# Mutating a minibinder against an SKP1-like protein

The target is an SKP1-like protein from fabids.

Target sequence: MSSSKKITLVSSDGEVFEVEEAVVMEAAAIKRMIEDDCADGKIPLPNVKSKTLSKILEYCMKHAEDKDAAGNLKSFDSDFMKVDTNTLYDLLMAANYLEIKKLLGLCCQTVTDMIKGKTPEQIRETFNIKNDFSAEEEDEIRNQNKWAFE

Starting binder: MSELEQLLEIIYYALPYLQRQLKRKLKKQLEEMFEEYLERLEEDDDDDDDEEAEEKFIKQVIEQIKNLIKLLKELKKTIVNDYLEEYLEKKEKQ

This is the structural model for those sequences.
């Protein structure tokens, strides 16, 4: 246990993270990179910035540590998802890229819970999405899909 | 039936906003990868490595596009399943 193998991850902005191999085994993409004989155990993660990778590793460490503490993990997951919308997007993209199924499911469920019962305008505000559809584009979307709401 | 109408509204009106934002994040990622690729080409001293680097870059781009498509499918699946499960639960309690 205390002598487990260490893996070095390098974020897209160059920050280096050293973690135990067991921590990242839920990330299938990282697992494959380890199995493909990455030299020196250094694994570059393009498109995952250090801030997002740090949060990803926080999740992975807690889940690897507390396999049988179901109550603690549920409470941890709930608190972990108390993030702003931009961070949620970054977590979605990173969890999908790294193939962390449990985290991806958690992120998708969080998005789903946040959109229930809301209009497109309310969803845009909830997720702090700058609306860069023109008024003509929005009308076109509404007209093309009007049959679905009658 | 109001729950089914809400699901259709989510699919046809709300999802395009979410999908566009995720596509924008992918576009930014691809642009950064392309700039790094160009910097490597200018610093390399061997033209044979340029062809291998181009093939690797193209494979990486295709992989990222496939990953976004997979993410969008999973997000749609999660939304649809959640709404249908709630609809079915309410119908059983009636």
């Amino acid at each position: 246990m205390s002598s487990s193998k260490k893996i070095t991850l390098v974020s897209s902005d160059g920050e280096v993270f050293e973690v135990e191999e067991a921590v990242v085994m839920e990330a299938a993409a990282i697992k494959r990179m380890i199995e493909d004989d990455c030299a020196d155990g250094k694994i570059p993660l393009p498109n995952v910035k250090s801030k997002t990778l740090s949060k990803i590793l926080e999740y992975c460490m807690k889940h690897a540590e507390d396999k049988d503490a179901a109550g603690n993990l549920k409470s941890f997951d709930s608190d972990f998802m108390k993030v702003d919308t931009n961070t949620l997007y970054d977590l979605l993209m990173a969890a999908n890229y790294l193939e962390i199924k449990k985290l991806l499911g958690l992120c998708c469920q969080t998005v789903t819970d946040m959109i229930k019962g809301k209009t497109p305008e309310q969803i845009r505000e909830t997720f702090n999405i700058k609306n860069d559809f023109s008024a003509e584009e929005e009308d076109e979307i509404r007209n093309q899909n009007k049959w679905a709401f009658e | 039936m109001s729950e089914l109408e809400q699901l259709l509204e989510i699919i046809y009106y709300a999802l395009p906003y979410l999908q566009r934002q995720l596509k924008r994040k992918l576009k930014k990622q691809l642009e950064e990868m392309f700039e790094e690729y160009l910097e490597r080409l200018e610093e390399d001293d061997d033209d044979d490595d340029d062809e291998e680097a181009e093939e690797k870059f193209i494979k990486q781009v295709i992989e990222q596009i496939k990953n976004l498509i997979k993410l969008l499918k999973e997000l749609k699946k999660t939304i649809v399943n959640d709404y249908l499960e709630e609809y079915l639960e309410k119908k059983e309690k009636q």

Every structure and binding outcome described here is a computational prediction, and none comes from an assay.

## 1. Tyr13Leu

Tyr13Leu is expected to strengthen the complex with the target. In the binder's first helix, tyrosine rests against target Pro120 and Phe149, whereas leucine keeps only Pro120. Elsewhere, binder Pro16, Leu22 and Gln64 gain contacts with target Ile141, Tyr89 and Asn47, respectively. The smaller side chain may let the binder settle more closely. This variant becomes the current lead.

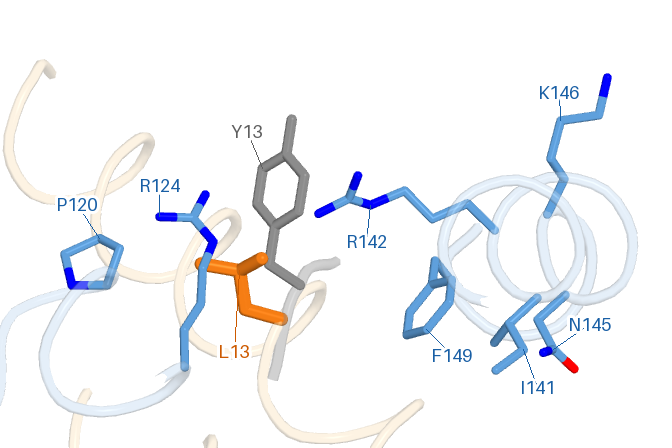
Tyr13Leu near target Pro120 and Phe149, with the old side chain in gray, the new one in orange and target residues in blue. Only one of the repeated predictions is pictured each time, with dashes for its possible hydrogen bonds; a bond that most other predictions lack is treated as absent in the text.

## 2. Leu71Phe

Benchmarked against the current lead, the Leu71Phe variant ranks far lower for predicted binding. Leucine, in the second helix, nestles against target Leu92, Met93 and Asn96. With phenylalanine, no reliable bound arrangement emerges. A rigid ring may be too bulky here, though there are no new contacts to confirm it. Leu71 stays.

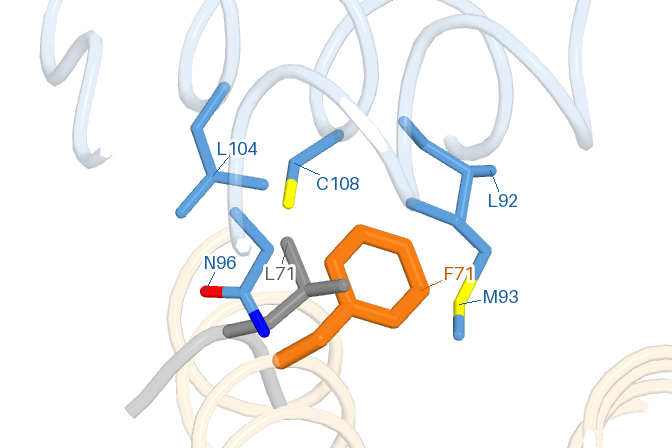
Leu71Phe beside target Leu92, Met93 and Asn96.

## 3. Ile11Leu

When Ile11Leu is introduced, the modelled complex is about as tight as before. Neither side chain at this first-helix position touches the target consistently, which probably explains the tolerance. Binder Arg20 gains a hydrogen bond to the backbone of target Asp132, without evident benefit. The current lead keeps Ile11.

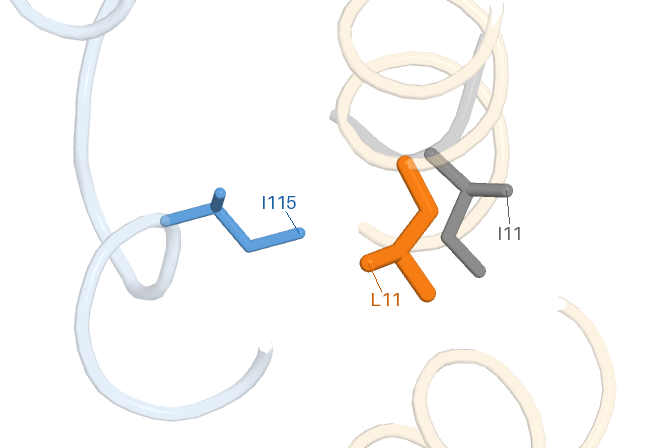
Ile11Leu with target Ile115.

## 4. Leu18Tyr

The binder is altered by Leu18Tyr, and its predicted grip loosens sharply. Both side chains reach from the first helix to target Tyr89, Val111 and Phe127, while binder Leu22 loses touch with target Leu92 in the variant. That small change hardly explains so large a drop. Tyrosine may crowd this hydrophobic patch or bury its hydroxyl without a partner. Leu18 is retained.

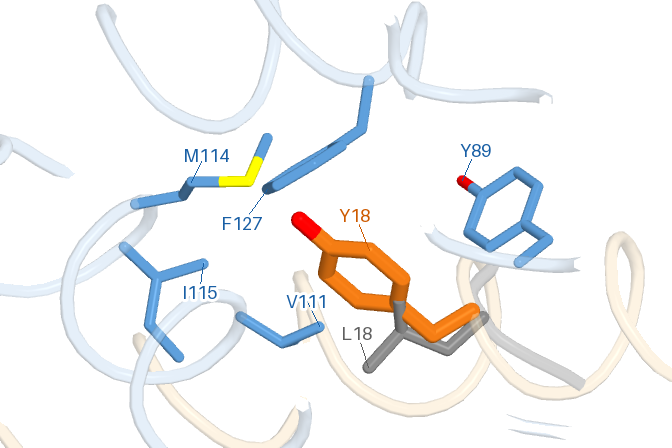
Leu18Tyr among target Tyr89, Val111 and Phe127, with the old binder laid onto the new pose.

## 5. Pro16Gly

Pro16Gly is expected to strengthen the complex. Proline lies against target Ile141, which glycine only grazes. Binder Ile10 gains contact with target Pro120, but other interactions disappear, including the salt bridge from binder Arg20 to target Asp132.

The contacts do not account for the gain. Proline lacks the backbone NH needed for helical hydrogen bonding, so removing it may relieve strain in the first helix, even though glycine is itself a poor helix former. The current lead now carries Leu13 and Gly16.

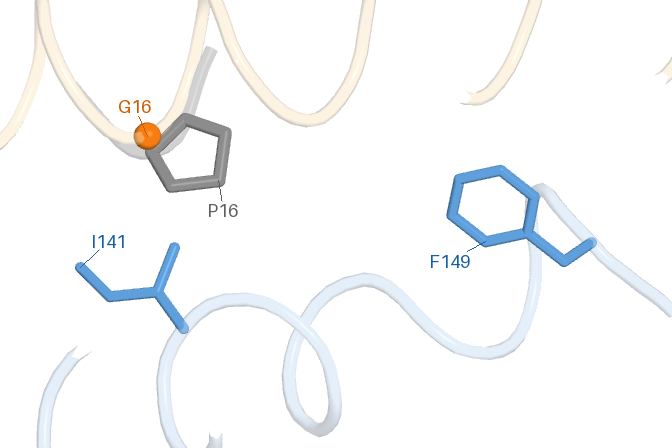
Pro16Gly near target Ile141 and Phe149.

## 6. Gln60Arg

Against the current lead, Gln60Arg ranks about equally for predicted binding. Glutamine, in the second helix, has no lasting target contact. Arginine reaches target Pro46, lying against it and hydrogen bonding to its backbone. The cost of immobilizing a long, flexible side chain may cancel that gain. The mutation is not kept.

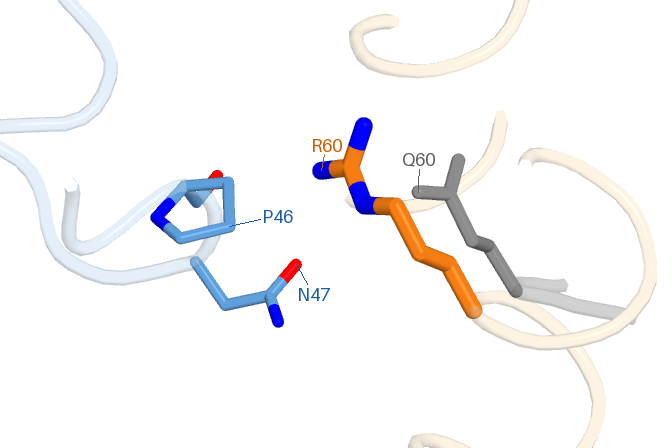
Gln60Arg beside target Pro46 and Asn47.

## 7. Gln29Leu

With Gln29Leu, the modelled complex is weaker. Glutamine, in the first helix, hydrogen bonds to the backbone of Asn47 in a target loop. Leucine touches the same residue but has no polar group to offer. The lost bond plausibly matters in this design, and Gln29 stays.

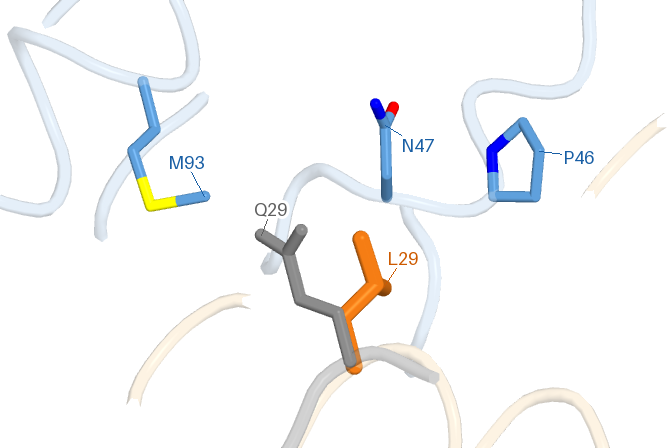
Gln29Leu near target Pro46, Asn47 and Met93.

## 8. Tyr17Asp

The binder is altered by Tyr17Asp, and its predicted hold becomes much looser. Tyrosine extends from the first helix over target Ile123, Arg124 and Ile129, also hydrogen bonding to Arg124. Aspartate forms a salt bridge with Arg124 and touches Ile129 and Phe133, but leaves Ile123. Binder Ile10 loses Ile123 too, amid other shifts. A charge pair seems a poor substitute for a broad ring on this largely nonpolar surface. Tyr17 is retained.

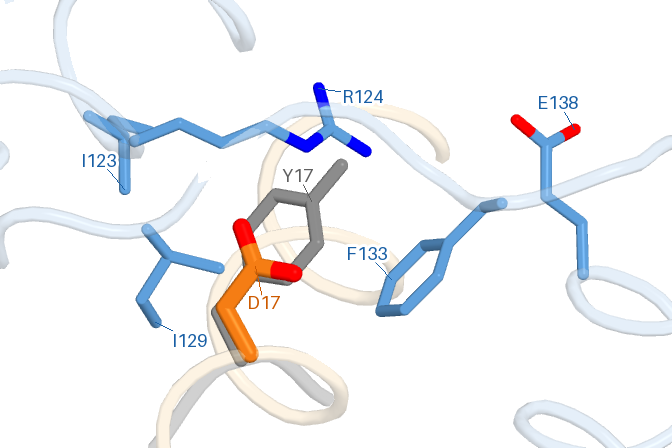
Tyr17Asp among target Ile123, Arg124, Ile129 and Phe133.

## 9. Gln64Phe

Gln64Phe is expected to weaken the complex greatly. From the second helix, glutamine both rests against target Asn47 and hydrogen bonds to it, while phenylalanine scarcely reaches it. Distant contacts shift too: binder Ala14 leaves target Ile115, and binder Lys25 loses its hydrogen bond to target Asn86. The ring may both remove a polar anchor and disturb the binder's seating. Gln64 stays.

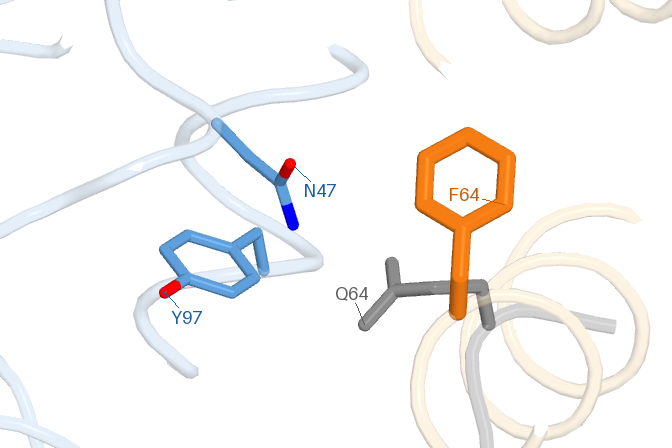
Gln64Phe near target Asn47 and Tyr97.

## 10. Leu26Gly

Compared with the current lead, Leu26Gly ranks far lower for predicted binding. Leucine only brushes target Met93, yet the glycine variant yields no trustworthy docked structure. So faint a contact cannot readily explain this. More likely, leucine supports the binder's own fold, and glycine destabilizes the first helix. Leu26 is kept.

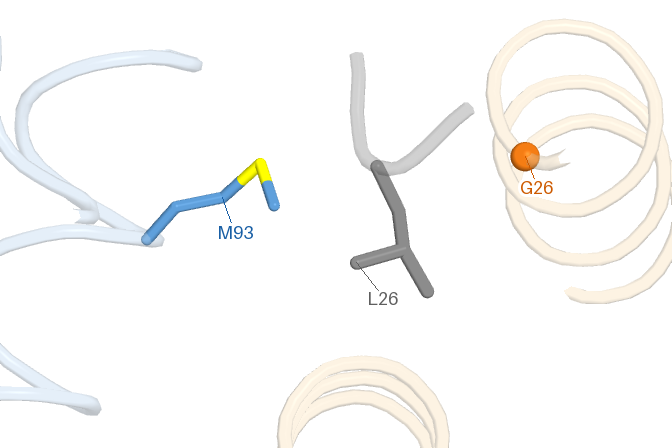
Leu26Gly near target Met93, with the variant laid onto the earlier design's pose.

## 11. Gln21Ile

When Gln21Ile is introduced, the modelled complex is tighter. Glutamine, in the first helix, touches only target Tyr89; isoleucine adds Phe127, Asn131 and Phe133. Nearby, binder Leu13 gains target Ile123 and Arg124, and binder Tyr17 gains Phe127. A branched hydrocarbon seems to suit this aromatic cluster better than an amide, enough to outweigh losses such as the salt bridge between binder Arg24 and target Asp132. Ile21 joins Leu13 and Gly16 in the current lead.

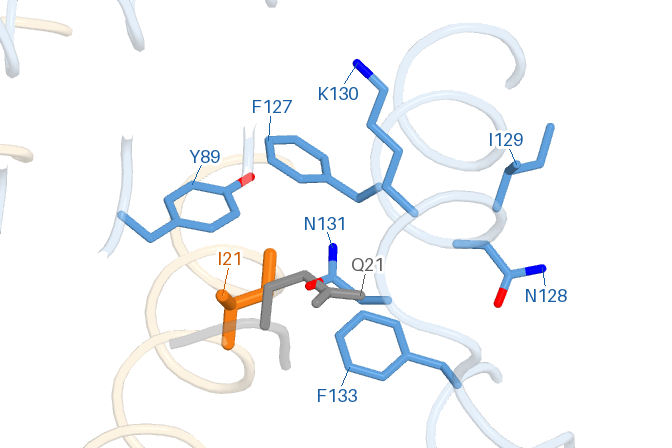
Gln21Ile among target Tyr89, Phe127, Asn131 and Phe133.

## 12. Gln29Leu with Ile21 present

The binder is again altered by Gln29Leu, and this time its predicted grip stays about the same. As before, a hydrogen bond to the backbone of target Asn47 gives way to simple contact, so the local picture does not explain the differing outcomes. Perhaps better packing around binder Ile21 makes the bond dispensable. Gln29 remains.

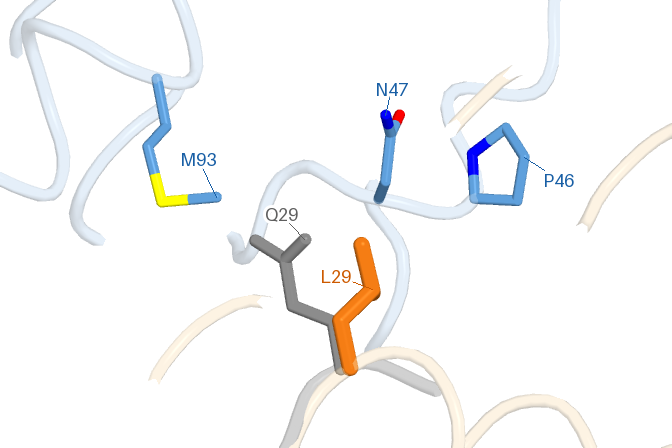
Gln29Leu in the Ile21 design, near target Pro46, Asn47 and Met93.

## 13. Arg24Asn

Arg24Asn is expected to leave the complex essentially unchanged. Arginine, in the first helix, hydrogen bonds to the backbone of target Asn131, lies against Phe133 and forms a salt bridge with Glu137. Asparagine keeps none of these. They may be worth little because water competes for such polar partners. The current lead keeps Arg24.

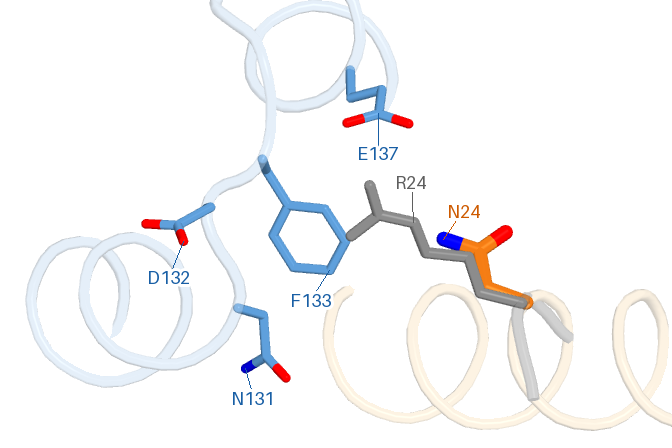
Arg24Asn near target Asn131, Phe133 and Glu137.

## 14. Arg20Asn

Benchmarked against the current lead, Arg20Asn ranks about equally for predicted binding. One helical turn before position 24, arginine forms salt bridges with target Glu137 and Glu140. Asparagine loses them but still touches target Phe133 and Ile141. These charge pairs also appear dispensable, at least while binder Arg24 remains. The mutation is not carried forward.

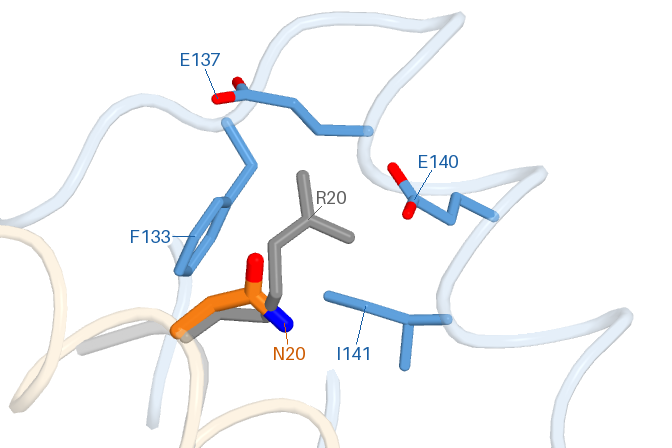
Arg20Asn beside target Phe133, Glu137, Glu140 and Ile141.

## 15. Glu74Met

With Glu74Met, the modelled complex is about as tight as before. Glutamate, in the second helix, rests against target Leu104, while methionine only skims Leu104 and Cys108. Added hydrophobicity presumably helps little without close packing. Glu74 stays.

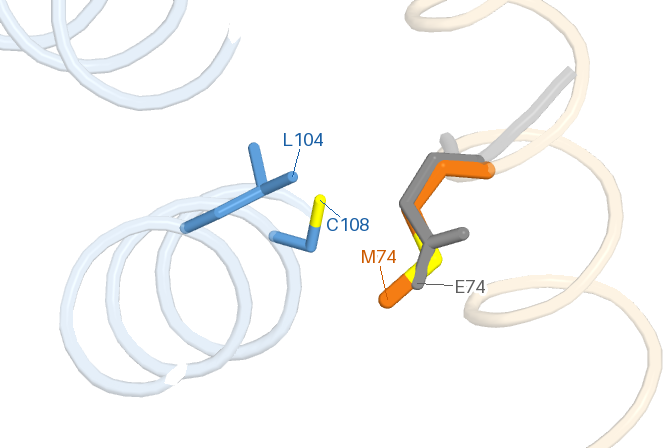
Glu74Met near target Leu104 and Cys108.

## The final design

The best design is the variant from step 11, combining Tyr13Leu, Pro16Gly and Gln21Ile. It ranks far above the starting binder for predicted binding, and its interface is modelled with confidence.

Final sequence: MSELEQLLEIIYLALGYLQRILKRKLKKQLEEMFEEYLERLEEDDDDDDDEEAEEKFIKQVIEQIKNLIKLLKELKKTIVNDYLEEYLEKKEKQ

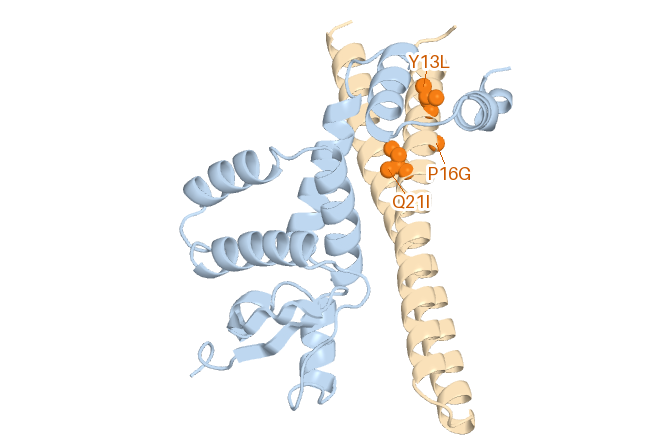
The final complex, with the target in pale blue, the binder in pale orange and side chains that differ from the start as orange spheres.

## What this target wants from a binder

The predictions favor closely fitted nonpolar side chains along the binder's first helix: Leu13 against target Pro120 and Ile123, Tyr17 across Ile123, Arg124 and Phe127, Leu18 against Val111 and Phe127, and Ile21 among Tyr89, Phe127 and Phe133. On the second helix, they favor Leu71 against target Leu92 and Met93. Binder Leu22, Leu75 and Ile79 extend this hydrophobic face but were not varied.

Near target Asn47, the models prefer hydrogen-bonding glutamine at binder position 64 and, less consistently, at 29. They also favor keeping Leu26 and replacing Pro16, probably for the sake of the binder's own structure.

The predictions argue against aromatic rings at binder positions 18, 64 and 71, aspartate at 17 and glycine at 26. Binder Arg20 and Arg24 can each be replaced at little predicted cost, and an extra hydrogen bond from position 60 brings no clear gain.